# Side-chain replacements in a nanobody against a YbhB/YbcL family protein

The target, a YbhB/YbcL family Raf kinase inhibitor-like protein from Lacticaseibacillus: MSSLLVSSPDFRDGHTMRYANSAWGGDQSPEIHVMGIPARTATMAVTMVDADVLGHRTLPHWVIWNIDPRDRIPSHILPGAHVNEIAGAIQGDVLGRHGYRGPKPTWLRRVTHHYVFTVYALDTRLPLPSGASYHDFMRSIHGHVLRYGSLTGLFSPANK

The starting nanobody: QVQLVESGGSLVQPGGSLRLSCAASGRTDDIFSVGWFRQAPGKEREFVAAIELILGMTNYADSAKGRFTLSRDNTKNTVYLQMNSLKPDDTAVYYCAASDIPGLSTRPSQKHYWGQGTQVTVSS

The site combines the target's strands (Val49, Val116, Tyr120, Tyr148), a helix (Tyr134, Met138, Arg139) and loops (His56 to Thr58, His142, Val145). Initially, the nanobody's CDR1 meets the helix, CDR2 covers Val145 and Tyr148, and CDR3 reaches the Thr58 loop. Numbering is sequential along each chain, with no antibody scheme. All structures and outcomes here are computed predictions, not measurements.

## Arg107Tyr/Tyr113Trp

In CDR3, Arg107 rests against target His114, while Tyr113 grazes target His56. With tyrosine and tryptophan here, the mutant ranks about level with the start, which remains the working design. Neither new ring finds a steady partner, suggesting that both positions are peripheral.

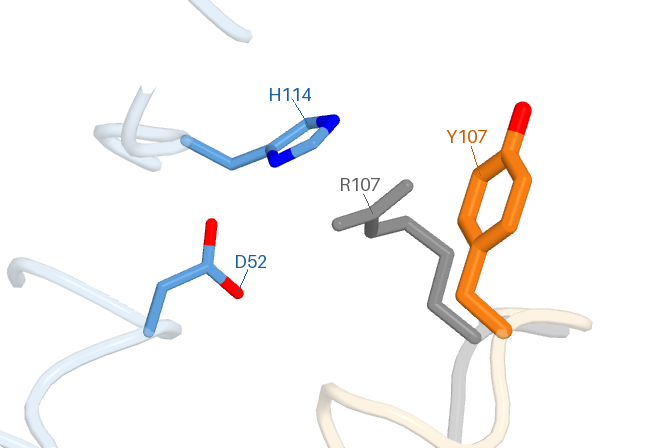
Arg107Tyr near target Asp52 and His114, with the old side chain gray, the new one orange and target residues blue. Here and below, any dashes link polar atoms that lie close in one sampled model; the text goes by what most predictions agree on, which may be fewer bonds.

## Met57Trp/Tyr113Gln

Met57 in CDR2 lies against target Tyr148, and Tyr113 sits at the interface's edge. Replacing them is predicted to be deleterious. Trp57 keeps that contact and adds target Ser2 and Ser3, while Gln113 touches nothing consistently. Binder Asp100 loses hydrogen bonds to target Tyr134 and His135, which may outweigh the added packing.

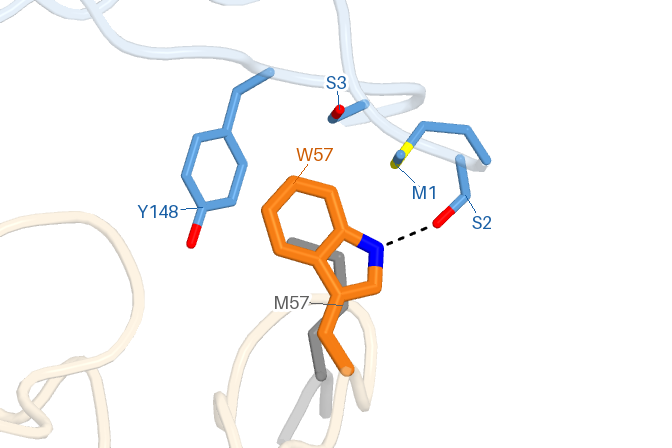
Met57Trp with target Met1, Ser2, Ser3 and Tyr148.

## Asp100Leu/Pro102Tyr

In CDR3, Asp100 hydrogen-bonds to target Thr58 and His135 and, through its backbone, Tyr134; Pro102 touches target Met138. This mutant ranks far worse and cannot be placed reliably on the target. Leucine has no side-chain hydrogen bonds to offer, and tyrosine trades proline's rigidity for bulk, so either could be responsible.

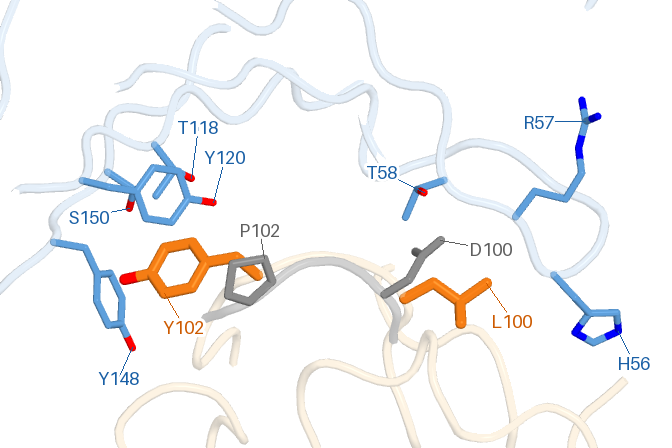
Asp100Leu/Pro102Tyr with target residues including Thr58, Tyr120 and Tyr148.

## Asp30His/Arg107Asn

Asp30 in CDR1 touches target His135 and forms a salt bridge with target Arg139; Arg107 meets target His114. The pair of replacements is predicted to be neutral. His30 keeps the packing without the bridge, and Asn107 only brushes its partner. Compensation may come from binder Arg27 no longer lying near the like-charged Arg139, and from a new backbone hydrogen bond between binder Gly103 and target Tyr148.

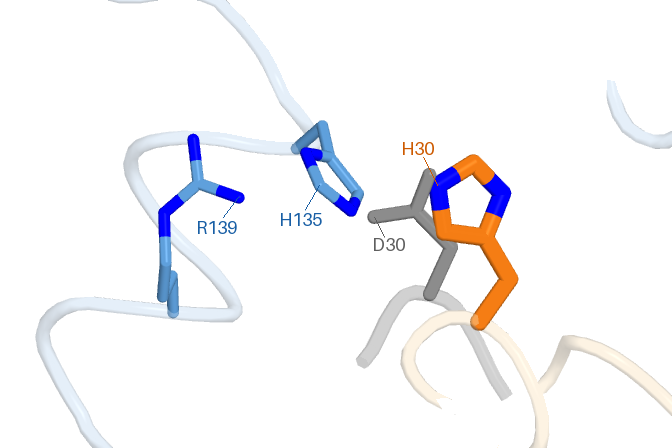
Asp30His beside target His135 and Arg139.

## Asp30Ser/Pro102Arg

These replacements alter Asp30, the partner of target Arg139, and Pro102, beside target Met138. The result is a large predicted loss, with no dependable binding mode. Since the salt bridge was dispensable in the previous mutant, suspicion falls on Arg102, a long, charged side chain in largely nonpolar surroundings.

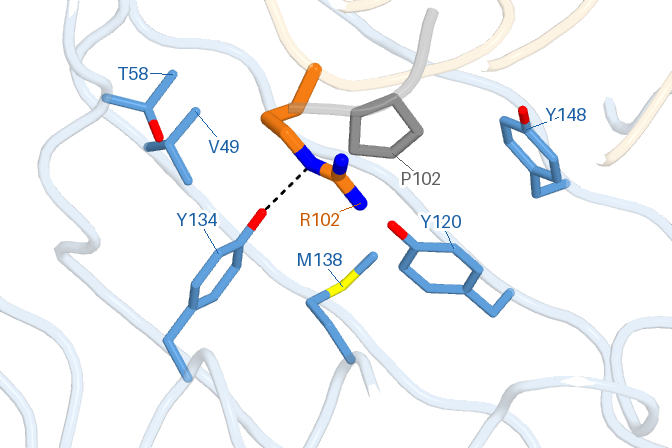
Pro102Arg with target residues including Tyr120, Met138 and Tyr148.

## Leu55Trp/Asp100Tyr

Leu55 in CDR2 sits on target Val145 and Tyr148, while Asp100 bonds to target Thr58 and His135. With aromatics at both, the nanobody ranks far worse and its placement becomes uncertain. Crowding is plausible at either position.

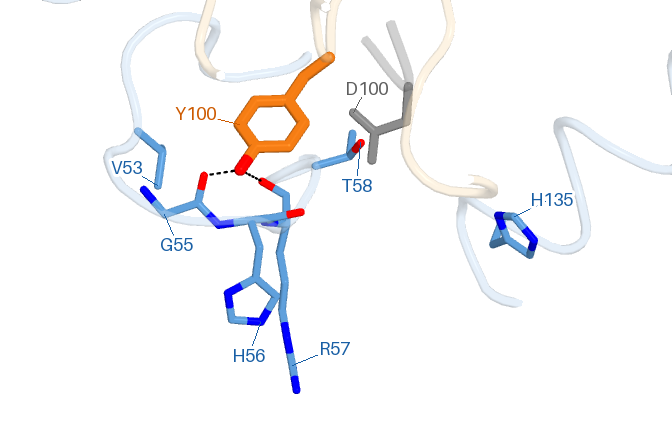
Asp100Tyr with target residues including His56, Arg57, Thr58 and His135.

## Ile101Val/Tyr113Phe

Ile101 in CDR3 contacts target Val49 and Thr58, and Tyr113 skims target His56. Trimming both leaves the ranking essentially unchanged. Val101 retains only Thr58, while Phe113 settles against His56. Target Arg57 gains a salt bridge to binder Asp30 but also lies near binder Arg27, so small gains and losses may cancel.

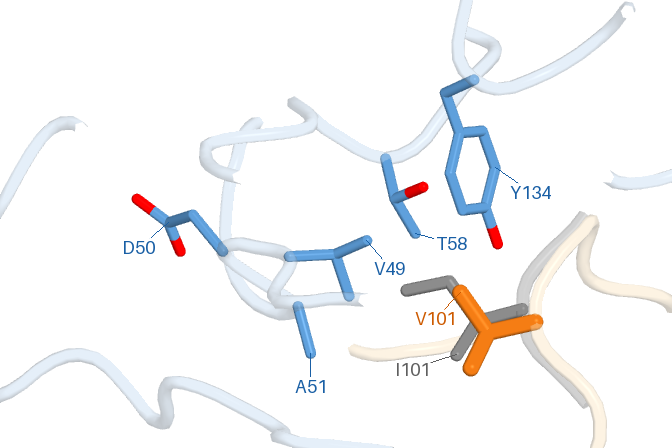
Ile101Val with target residues including Val49 and Thr58.

## Glu52Asp/Gly103Ile

The binder's Glu52, in CDR2, touches and hydrogen-bonds to target Tyr148, which Gly103 in CDR3 scarcely reaches. This mutant ranks better and becomes the working design. The shorter Asp52 preserves both interactions, and Ile103 now leans on target Val116, although binder Pro102 leaves target Met138 and contacts with target His135 lapse. New hydrophobic packing on the strand is a likely explanation, but neither replacement is tested alone.

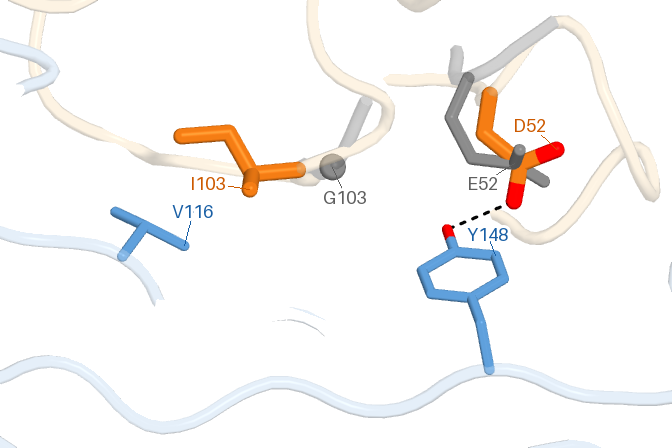
Glu52Asp/Gly103Ile with target Val116 and Tyr148.

## Asp52His/Ile54Leu

Binder Asp52 holds the hydrogen bond to target Tyr148, and nearby Ile54 contacts target Val145. Changing both is predicted to be strongly deleterious, and no reliable complex emerges. Leucine is the milder replacement, so the likelier cause is a histidine ring fitting poorly where a small carboxylate sat.

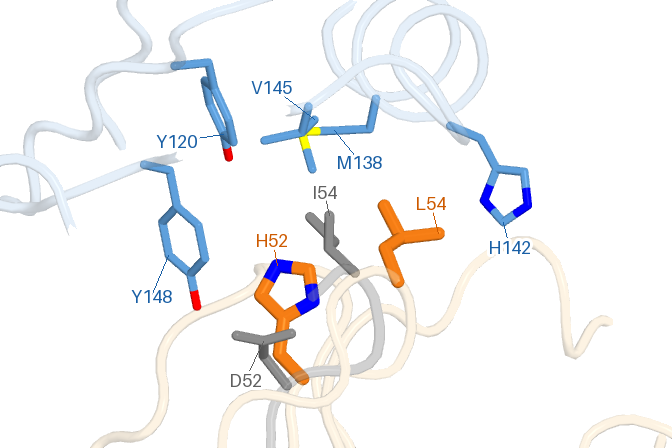
Asp52His/Ile54Leu with target residues including Val145 and Tyr148.

## Leu55Trp/Pro102Tyr

Leu55 now spans target Val145, Arg147 and Tyr148. Pro102 nestles against target Tyr120 and Tyr148, its backbone hydrogen-bonding to the latter. The mutant ranks far below the working design, without a trustworthy pose. Both replacements have already appeared in heavy predicted losses, consistent with limited room around target Tyr148.

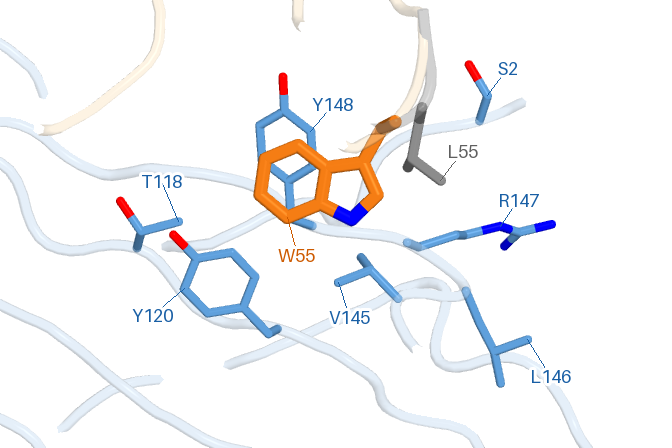
Leu55Trp, laid onto the earlier design's pose, with target residues including Val145, Arg147 and Tyr148.

## Met57Glu/His112Asp

Met57 touches target Ser3 and Tyr148. His112 in CDR3 lies along target His56 to Thr58, with a backbone hydrogen bond to His56. Two acids here bring a large predicted loss. Glu57 abandons both partners and merely grazes target Met1. Asp112 keeps its His56 contacts and exchanges the other packing for hydrogen bonds to Thr58. Those bonds may not repay the lost packing and the cost of shielding a charge from water.

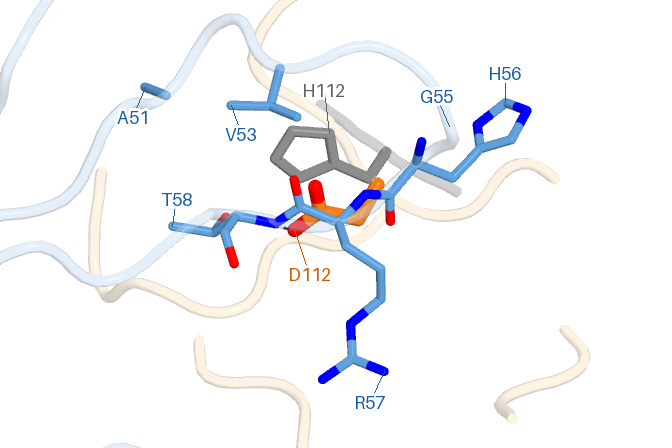
His112Asp with target residues including His56, Arg57 and Thr58.

## Asp52Trp/His112Gln

Here the replacements fall on binder Asp52, bonded to target Tyr148, and His112, on the target's His56 loop. The mutant ranks far worse, and its docking is too uncertain to interpret. As with histidine earlier, a ring in place of the acid at position 52 is a reasonable suspect, though Gln112 may contribute.

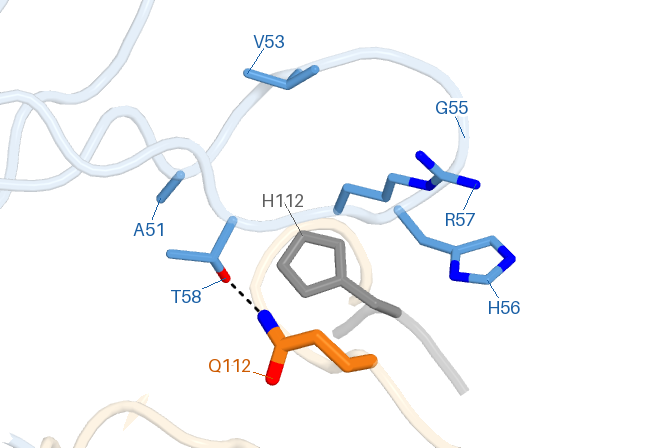
His112Gln with target residues including His56, Arg57 and Thr58.

## Ile54Phe/Asp100Thr

Ile54 touches target Val145. Asp100 lies against target Arg57 and Thr58 and hydrogen-bonds to Thr58 and Tyr134. The combination is predicted to be beneficial and is carried forward. Phe54 extends to target Met138, Ile141 and His142 while keeping Val145, and Thr100 retains a hydrogen bond to Thr58. The ring's broader coverage may help, as may a small, uncharged side chain at 100 that can still bond to the loop.

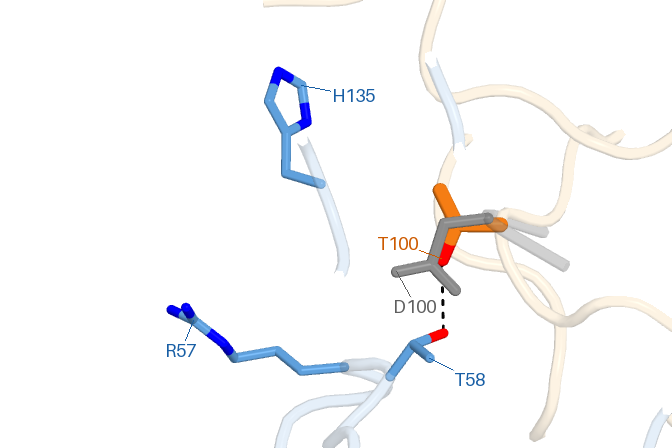
Asp100Thr with target Arg57, Thr58 and His135.

## Phe54Leu/His112Asn

Phe54 covers the target patch between Met138 and Val145, while His112 now rests only on target His56. Smaller residues at both yield a predicted gain, giving a new working design. Leu54 touches just Val145, and Asn112 hydrogen-bonds to the backbone of His56. In CDR1, the backbone of Asp29 bonds to target His142, Asp30 bridges to target Arg139, and Phe32 regains target Met138.

Leucine may leave CDR1 more room at the helix, or the new amide bond may matter more. Its acceptance here also points to His52 as the problem in Asp52His/Ile54Leu.

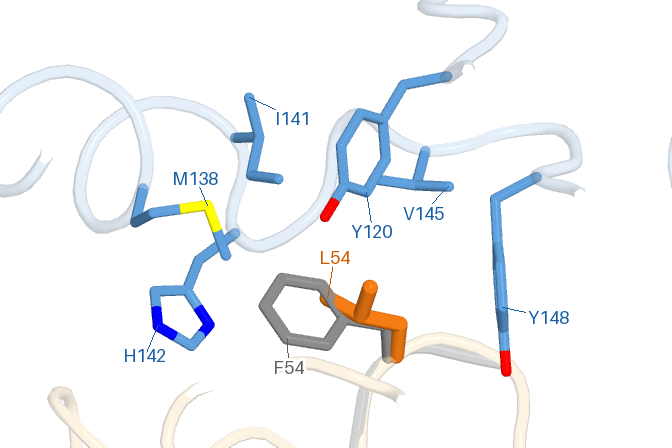
Phe54Leu with target residues including Met138, Ile141, His142 and Val145.

## Pro102Tyr/Lys111His

Pro102 sits against target Tyr120 and Tyr148, with a backbone hydrogen bond to the latter; the backbone of Lys111 bonds to target His56. This mutant ranks far worse. Tyr102 lies on target Ala51 and Val116 instead, His111 hardly reaches His56, and both hydrogen bonds disappear. CDR3 appears to rearrange, perhaps because it needs proline's compact, constrained ring.

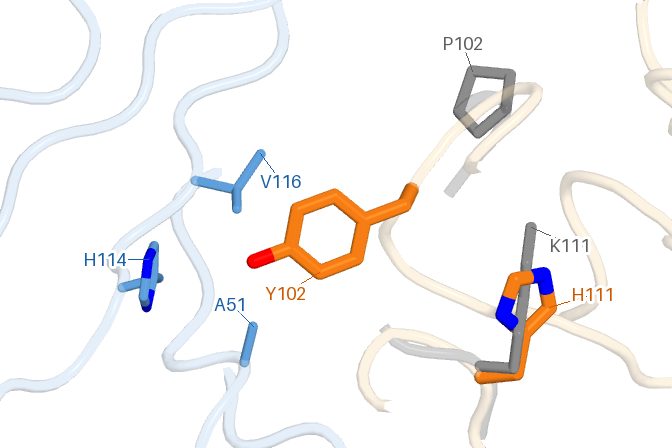
Pro102Tyr/Lys111His, with the old binder laid onto the new pose, near target Ala51, His114 and Val116.

## What this target wants from a binder

The best design carries Glu52Asp/Ile54Leu/Asp100Thr/Gly103Ile/His112Asn. It ranks far better than the start, and its interface is predicted with confidence.

Its sequence: QVQLVESGGSLVQPGGSLRLSCAASGRTDDIFSVGWFRQAPGKEREFVAAIDLLLGMTNYADSAKGRFTLSRDNTKNTVYLQMNSLKPDDTAVYYCAASTIPILSTRPSQKNYWGQGTQVTVSS

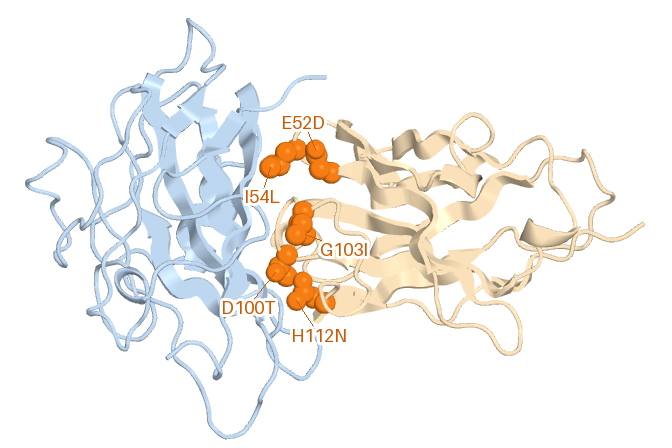
The whole final complex, with the target pale blue, the binder pale orange and side chains that differ from the start as orange spheres.

The predictions favor a binder that surrounds target Tyr148, with an acid at 52 for the hydrogen bond and Leu55, Met57 and Pro102 for packing. They also favor leucine at 54, against target Val145, and isoleucine at 103, although its contact with target Val116 does not persist in the best design. Along the target's His56 to Thr58 loop, the preferred side chains are small, neutral and polar, as in Thr100 and Asn112. Because the replacements come in pairs, these individual preferences remain inferences.

CDR1 acids complement target Arg139, but binder positions 30, 101, 107 and 113 each tolerate some change. The predictions argue against replacing Pro102, putting rings at 52, using tryptophan at 55 or 57, placing leucine or tyrosine at 100, or introducing acids at 57 and 112 together.